The target was uracil-DNA glycosylase from Rhodobacterales.

Target sequence: MTDDIASLREAIRACRICADRFAATRTRHAPRPVPWFDAGARILVCGQAPGLRVHEAGKPFHDRSGDRLRDWMGIGPETFYDTTRVAVVPTAFCFPGYDAKGSDLPPPPICWETWHHRVLDALGAAPLRILIGGYAFRRHLGDARPVREVVADWERLAPGTFVLPHPSWRNTAFLRRNPFVEAELVPALRTAVAAALSGGR

Starting nanobody, numbered sequentially along the chain: QVQLVESGGGLVQSGDSLRLSCTASGRTFSIEVMGWYRQAPGKRRELVADITTLGETDYADSVKGRFTISRDNTKDTVYLQMNSLKPEDTAVYYCNAYVLDTEIDYWGKGTQVTVSS

Structure prediction before any mutation:
Amino acid sequence: MTDDIASLREAIRACRICADRFAATRTRHAPRPVPWFDAGARILVCGQAPGLRVHEAGKPFHDRSGDRLRDWMGIGPETFYDTTRVAVVPTAFCFPGYDAKGSDLPPPPICWETWHHRVLDALGAAPLRILIGGYAFRRHLGDARPVREVVADWERLAPGTFVLPHPSWRNTAFLRRNPFVEAELVPALRTAVAAALSGGR
Amino acid sequence: QVQLVESGGGLVQSGDSLRLSCTASGRTFSIEVMGWYRQAPGKRRELVADITTLGETDYADSVKGRFTISRDNTKDTVYLQMNSLKPEDTAVYYCNAYVLDTEIDYWGKGTQVTVSS
Repeated sequence: MTDDIASLREAIRACRICADRFAATRTRHAPRPVPWFDAGARILVCGQAPGLRVHEAGKPFHDRSGDRLRDWMGIGPETFYDTTRVAVVPTAFCFPGYDAKGSDLPPPPICWETWHHRVLDALGAAPLRILIGGYAFRRHLGDARPVREVVADWERLAPGTFVLPHPSWRNTAFLRRNPFVEAELVPALRTAVAAALSGGR
Repeated sequence: QVQLVESGGGLVQSGDSLRLSCTASGRTFSIEVMGWYRQAPGKRRELVADITTLGETDYADSVKGRFTISRDNTKDTVYLQMNSLKPEDTAVYYCNAYVLDTEIDYWGKGTQVTVSS
């Protein structure tokens, strides 16, 4: 059975499965899922999970990392946030919270197990899939190798799938050590994004 | 999981020096940034200094010229040399590490530095 996209999005937005889990974290927050997708999207962007700022804003990649991601993709916010063109489906829809020391907690496996098969089935095969970071690589590719190794192998999956390191400014040294990302991968990604959007409805 | 263990805190007099160290252990992940933050009572946690795998550093204005951060990538250890300490430097100092593979900032439990006048 393929779910109606609007109903599925609403069901995810109402999800409270992790309420006790999040209440027990340092942040003691309630679930606030961030589903950002609609039917017909040409590009599927799959990251890890919302951070605190995304949780508060309810808008994915609404931060400096998002600015770099959009720059890598060669598109502006108007296009990126248009759910008829770009679907954003992280491995978990909620901010997972912080542990006692203030470290981010990983995306809860139950979120993926509950929702993602339904979401991916309802969206169907997008012409372009962009995977960001190790949790996305593991879930979508079954690839548990270190991020450096997966990203170094990017050409094998292009142009239908791109694997990216997280666009955080914290990864600037990594990008300098791996210049192929900005010199080769990013230009290829921009071409694939433009192609995906030009062929779409 | 990455665990961070700080050492080197203590009670000193104004003008003294201390050297903090922090060693990361746990899973074999790439640690792109290591650094030190501090928090005085009633204040927000603030960056003191951080350092990348390439040795690029950033310092809070209040510690420039007095504090020096350094890093041993083979031991996953970061050091903070704190010279010319002032009572205003009194705080709990927290080690921080950013890990590429998890995209997470990990934190230590903190070590107290107290500078008496």

All structures and binding effects described here were predicted by computation, and none was measured.

The first variant was p.Glu32Val + p.Glu103Phe. The binder's Glu32, in CDR1, formed a salt bridge with the target's Arg177, while Glu103, in CDR3, rested against the target's His166. Predicted binding showed a loss relative to the starting design. No reliable pose emerged. Trading two carboxylates for hydrophobic groups may have suited these polar partners poorly, but neither replacement could be blamed alone.

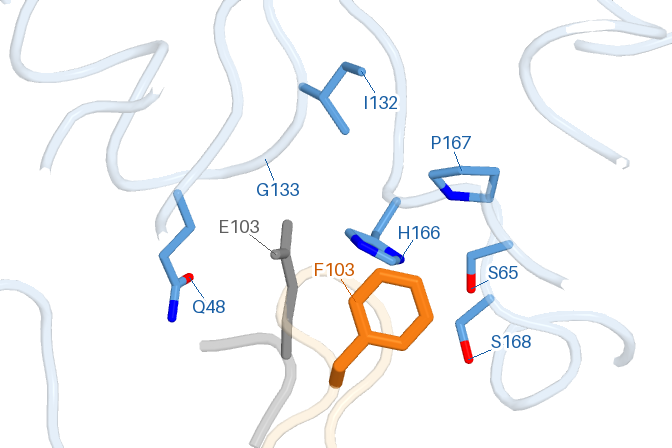
The p.Glu103Phe replacement is overlaid on the earlier pose near Gln48, His166 and Ser168, with the old side chain gray, the new one orange and target residues blue. Dashes in these pictures mark polar contacts in a single prediction; a bond that most other predictions lack is treated as absent in the text.

In p.Asp101Phe, the CDR3 residue replaced had hydrogen-bonded to the backbone of the target's Val147. This form was predicted to perform worse than the starting design. It could not be placed with confidence, perhaps because a phenyl ring is bulky and has no oxygen to accept that bond.

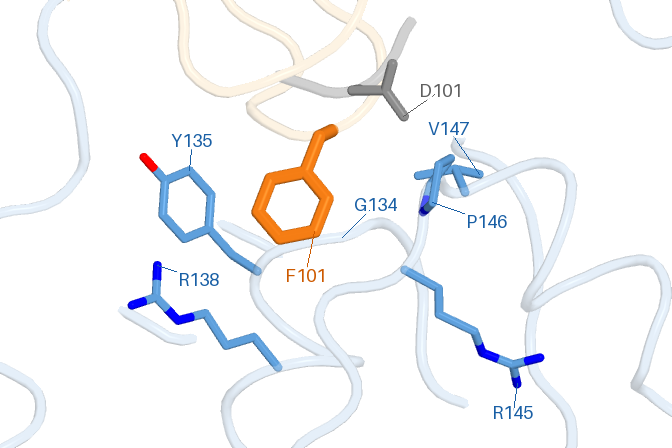
The p.Asp101Phe replacement is shown with target Gly134, Pro146 and Val147.

The p.Glu103Asp replacement shortened the acid lying against the target's His166 by one carbon. The modelled complex was tighter than with the starting design, and this variant became the working design. Asp103 kept the contact and added a hydrogen bond to His166, suggesting that the shorter chain positioned its carboxylate better.

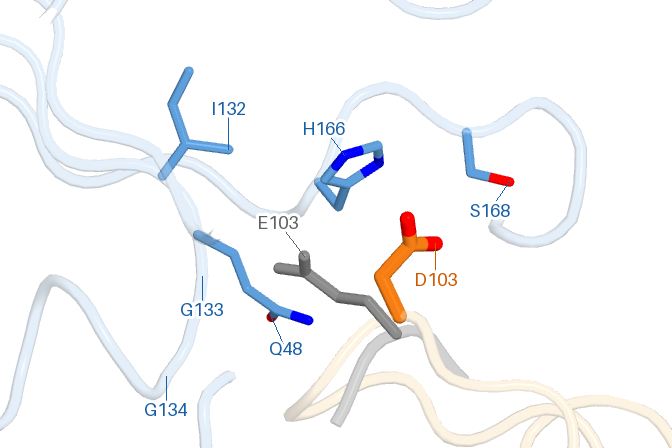
The p.Glu103Asp replacement is shown with target Gln48, His166 and Ser168.

Next came p.Val33Pro, at a CDR1 residue that only grazed the target's Arg170. Predicted binding was greatly diminished, and no dependable pose was found. So light a contact hardly explained the loss; proline, which restricts the backbone and lacks an amide hydrogen, may have distorted the loop.

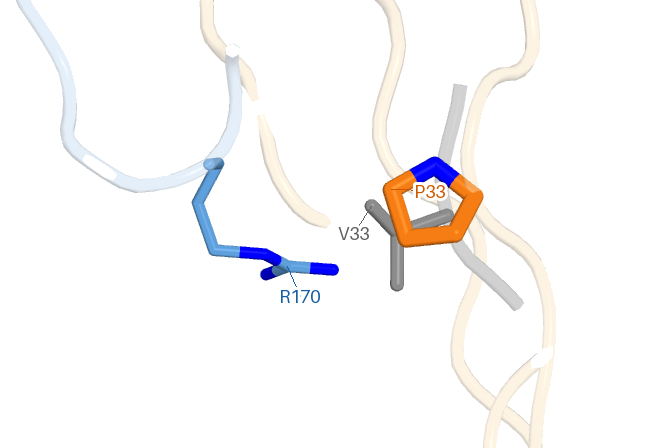
The p.Val33Pro replacement is shown with target Arg170.

With p.Asp101Ser, the binder exchanged an aspartate that now touched the target's Pro146 and Val147, hydrogen-bonded to the Val147 backbone, and made a main-chain bond with Gly134. Computed affinity fell sharply. The pose was uncertain, and a short, neutral hydroxyl was probably a poor substitute for the carboxylate.

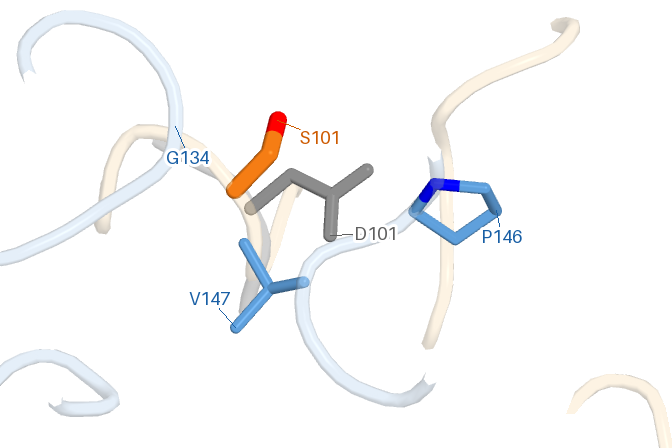
The p.Asp101Ser replacement is shown with target Gly134, Pro146 and Val147.

The variant p.Phe29Tyr + p.Thr52Ile altered a CDR1 ring lying on the target's Pro146 and a CDR2 residue touching its Ala173. Predicted binding showed a loss relative to the working design. Both new residues kept those contacts, but the binder's Thr53 lost a hydrogen bond to target Arg177, and its Leu54 left Ala173. Added bulk may have nudged CDR2, although the two replacements were not separated.

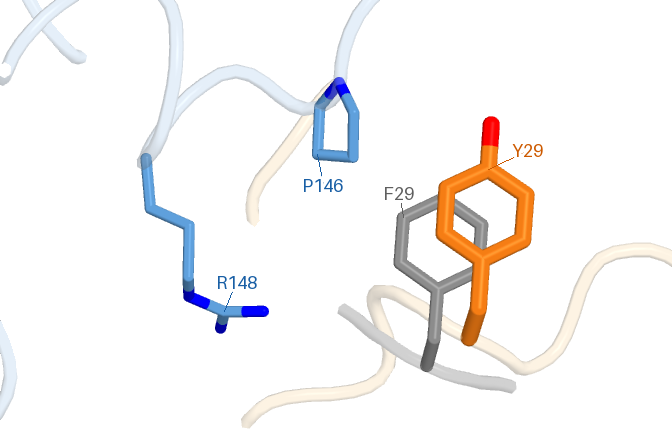
The p.Phe29Tyr replacement is shown with target Pro146 and Arg148.

In p.Leu54Tyr, the outgoing CDR2 leucine had packed against the target's helical Ala173 and Arg177. This form was predicted to outperform the working design and took its place. Tyr54 retained both contacts, reached Phe174 and hydrogen-bonded to Arg148, so its ring probably covered the helix more fully. Nearby, target Arg177 lost its bonds to the binder's Glu32 and Thr53 and paired with Glu56 instead.

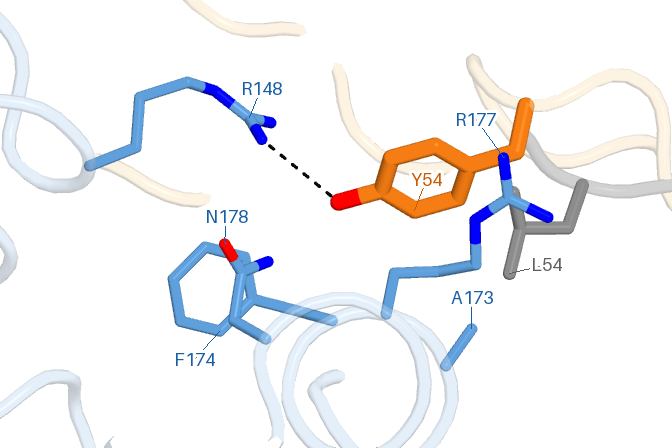
The p.Leu54Tyr replacement is shown with target Arg148, Ala173, Phe174 and Arg177.

The p.Asp105His replacement concerned a CDR3 acid that formed a salt bridge with the target's Arg170 but also sat near the like-charged Asp104, to which its backbone hydrogen-bonded. The complex was predicted to be far looser than with the working design. No convincing pose remained, possibly because the imidazole ring was too large for this spot.

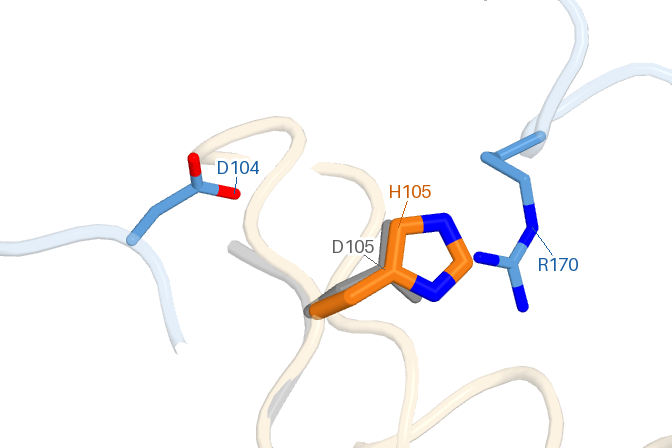
The p.Asp105His replacement is overlaid on the earlier pose beside target Asp104 and Arg170.

Then p.Tyr54Trp enlarged the ring that contacted the target's Arg148, Ala173, Phe174 and Arg177. Predicted binding was strongly diminished. Trp54 kept only Ala173 and Arg177, and the binder's Glu32 lost a hydrogen bond to the target's Phe174 backbone. The wider indole apparently could not settle as tyrosine had.

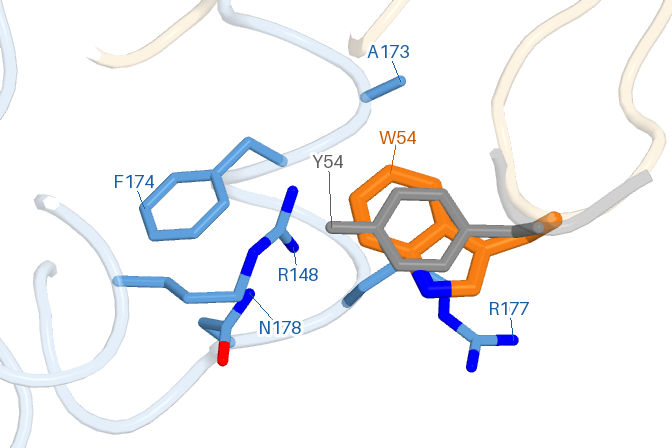
The p.Tyr54Trp replacement is shown with target Arg148, Ala173, Phe174 and Arg177.

Through p.Val33Ile + p.Ile104Leu, the binder was modified at the valine skimming target Arg170 and at a CDR3 isoleucine resting on target Asp104. Computed affinity rose, and both replacements entered the working design. Ile33 packed more fully against Arg170, while Leu104 added a contact with the target's Pro106. Either or both may have helped by filling space with nonpolar atoms.

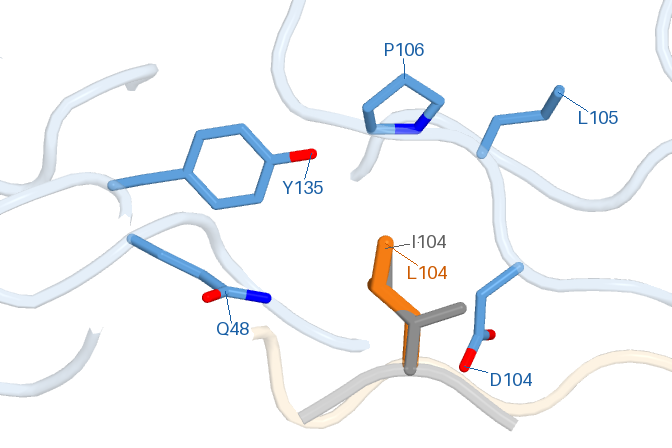
The p.Ile104Leu replacement is shown with target Asp104, Leu105 and Pro106.

The p.Tyr98Asp variant replaced a CDR3 tyrosine that lay across the target's Arg170 and Asn171 and hydrogen-bonded to the latter. Predicted binding showed a large loss relative to the working design. There was no trustworthy pose. Even beside an arginine, a small acid seemed unable to stand in for the broad ring.

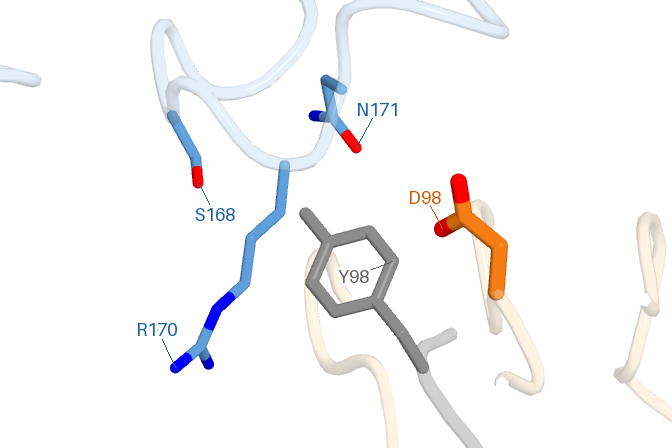
The p.Tyr98Asp replacement is shown with target Ser168, Arg170 and Asn171.

The opposite charge came with p.Tyr98Arg, at the same tyrosine on target Arg170 and Asn171. This form was predicted to perform far worse than the working design. The binder adopted a different pose, with Arg98 near the target's like-charged Arg138. Since both charges fared badly, the ring's packing and hydrogen bond were probably what mattered.

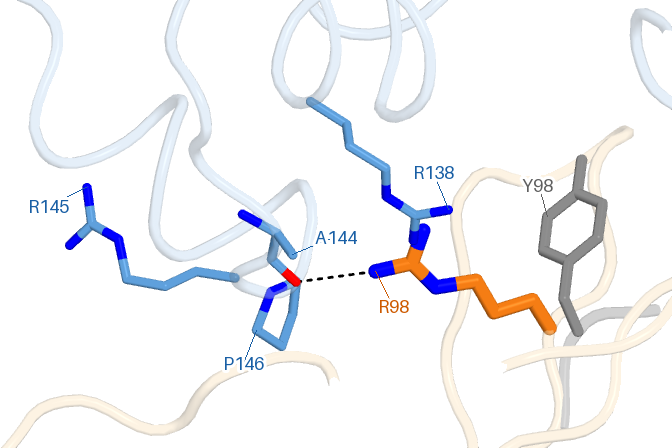
The p.Tyr98Arg replacement is shown with target Arg138, Arg145 and Pro146, the earlier binder overlaid on the variant's pose.

In p.Tyr54Asp, an acid replaced the ring packed against the target's Ala173, Phe174 and Arg177. The modelled complex was about as tight as with the working design, which kept Tyr54. Asp54 touched only Arg177 but formed a salt bridge with it. The binder's Glu32 also switched to Arg177 from Arg148, while Glu56 lost its bridge to Arg177. Charge pairing plausibly offset the lost packing.

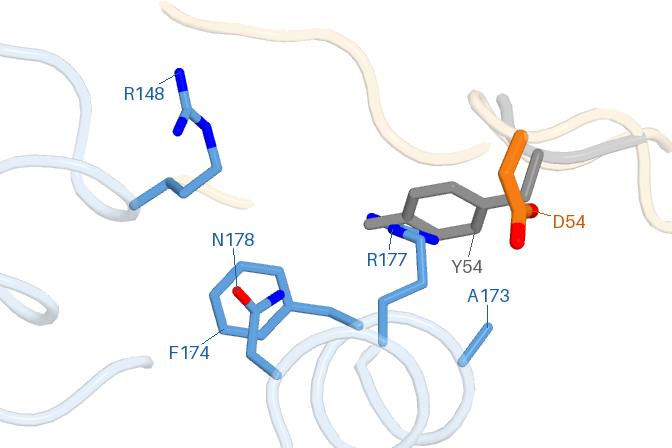
The p.Tyr54Asp replacement is shown with target Ala173, Phe174 and Arg177.

Next was p.Thr102Met, at a CDR3 residue that touched the target's Tyr135 and hydrogen-bonded through its backbone to Gln48. Predicted binding was preserved, and the working design retained threonine. Met102 kept both interactions and also touched Gly134. A backbone bond need not depend on the side chain, which may explain the tolerance.

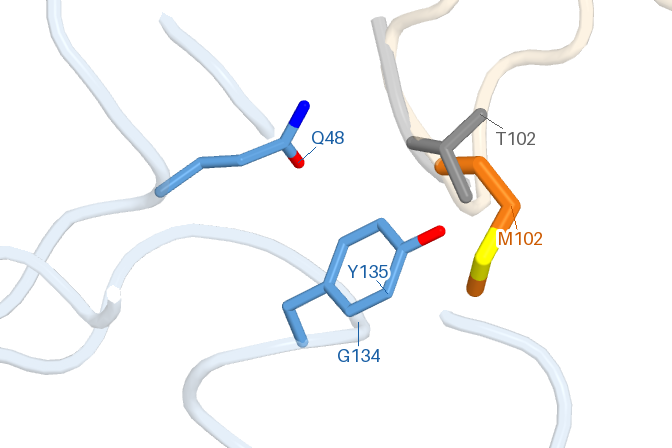
The p.Thr102Met replacement is shown with target Gln48, Gly134 and Tyr135.

With p.Phe29His, the binder received a smaller, more polar ring where phenylalanine had lain on the target's Pro146. Computed affinity dropped steeply. His29 made no stable contact and the pose shifted, separating the binder's Glu32 from target Arg148 and its Tyr54 from Ala173 and Phe174. The nonpolar contact with proline may therefore have steadied this whole side of the interface.

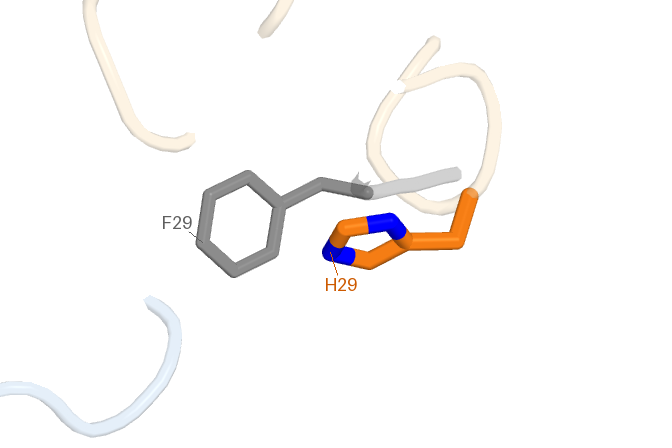
The p.Phe29His replacement is shown with the earlier binder overlaid on the variant's pose, no target residue being close enough to draw.

The p.Asp103Leu variant replaced the acid that touched and hydrogen-bonded to the target's His166. Predicted binding showed a large loss relative to the working design, and no pose was well supported. Leucine resembles aspartate in shape but its side chain cannot hydrogen-bond, so polarity was probably essential here.

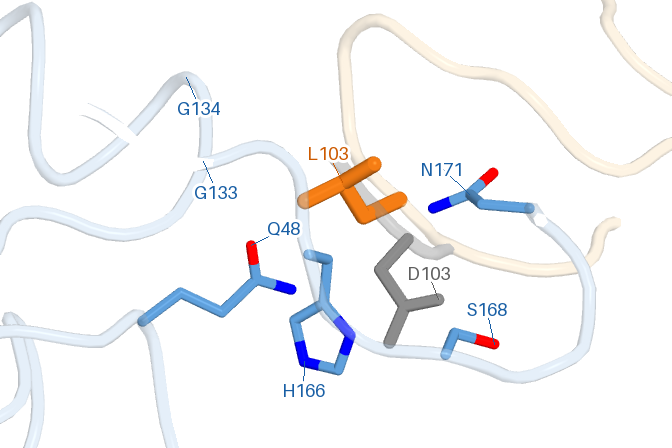
The p.Asp103Leu replacement is overlaid on the earlier pose near target Gln48, His166 and Ser168.

In p.Asp101Ala, a methyl group took the place of the side chain bonded to the target's Val147 backbone, at a residue whose main chain bonded to Gly134. This form was predicted to perform much worse than the working design. Ala101 kept the Gly134 bond and still touched Val147, but the side-chain hydrogen bond vanished, as did the CDR1 contacts with target Pro146, Arg148 and Arg170. Together with the phenylalanine and serine results, this pointed to the carboxylate as an anchor.

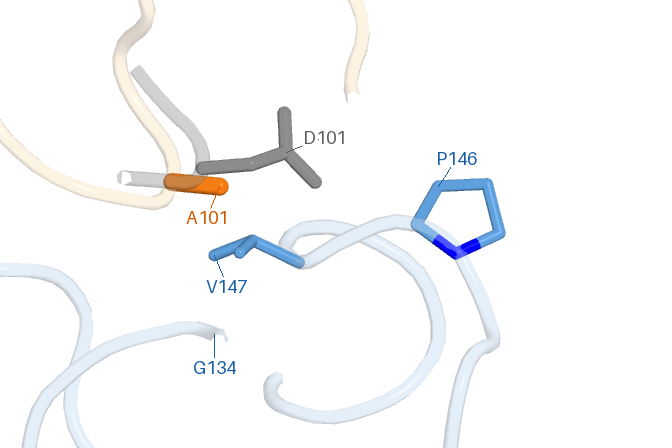
The p.Asp101Ala replacement is shown with target Gly134, Pro146 and Val147.

The p.Asp105Ala replacement trimmed the acid that paired with the target's Arg170 while lying close to its Asp104. The complex was predicted to be tighter, and this variant became the working design. Ala105 kept the backbone bonds to Asp104, although the salt bridge disappeared, along with a hydrogen bond from the binder's Asn96 to Arg170. Relief of the repulsion probably outweighed these losses, without the bulk that histidine had brought.

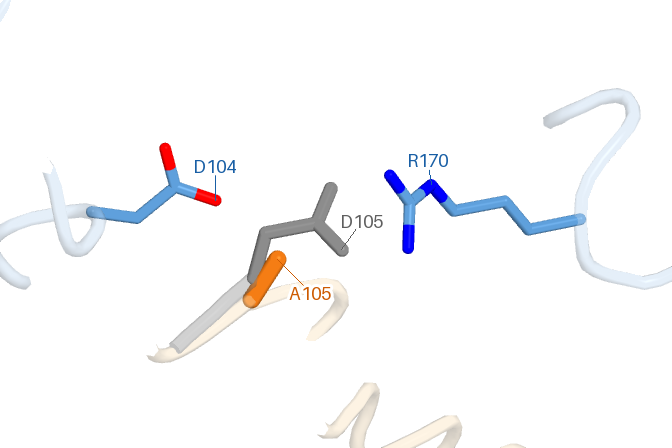
The p.Asp105Ala replacement is shown with target Asp104 and Arg170.

The best design overall carried p.Val33Ile + p.Leu54Tyr + p.Glu103Asp + p.Ile104Leu + p.Asp105Ala. It was predicted to bind far better than the starting nanobody, with a confidently modelled interface.

Final sequence: QVQLVESGGGLVQSGDSLRLSCTASGRTFSIEIMGWYRQAPGKRRELVADITTYGETDYADSVKGRFTISRDNTKDTVYLQMNSLKPEDTAVYYCNAYVLDTDLAYWGKGTQVTVSS

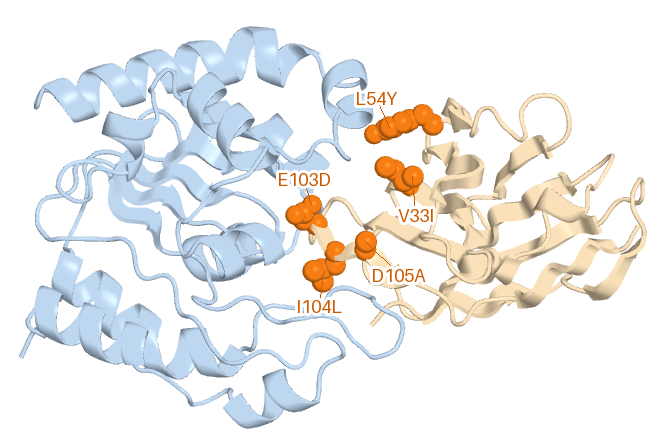
The whole final complex is shown with the target pale blue, the binder pale orange and side chains that differ from the start as orange spheres.

The predictions favored an interface carried mainly by the binder's CDR3: tyrosine at 98 against target Arg170 and Asn171, aspartate at 101 for the Val147 backbone, and a short acid at 103 for His166. Binder position 105 did best with small, neutral alanine, while 102 accepted threonine or methionine. Outside CDR3, they favored phenylalanine at 29 on target Pro146, and either tyrosine or aspartate at 54 facing Arg177. Isoleucine at 33 and leucine at 104 were supported only as a pair.

The predictions argued against removing the carboxylates at binder positions 101 and 103, placing a charge at 98, or introducing proline at 33, tryptophan at 54, or histidine at 29 or 105. Although the target presented many arginines, an acid was not always the preferred partner, particularly where the target's own Asp104 lay close by.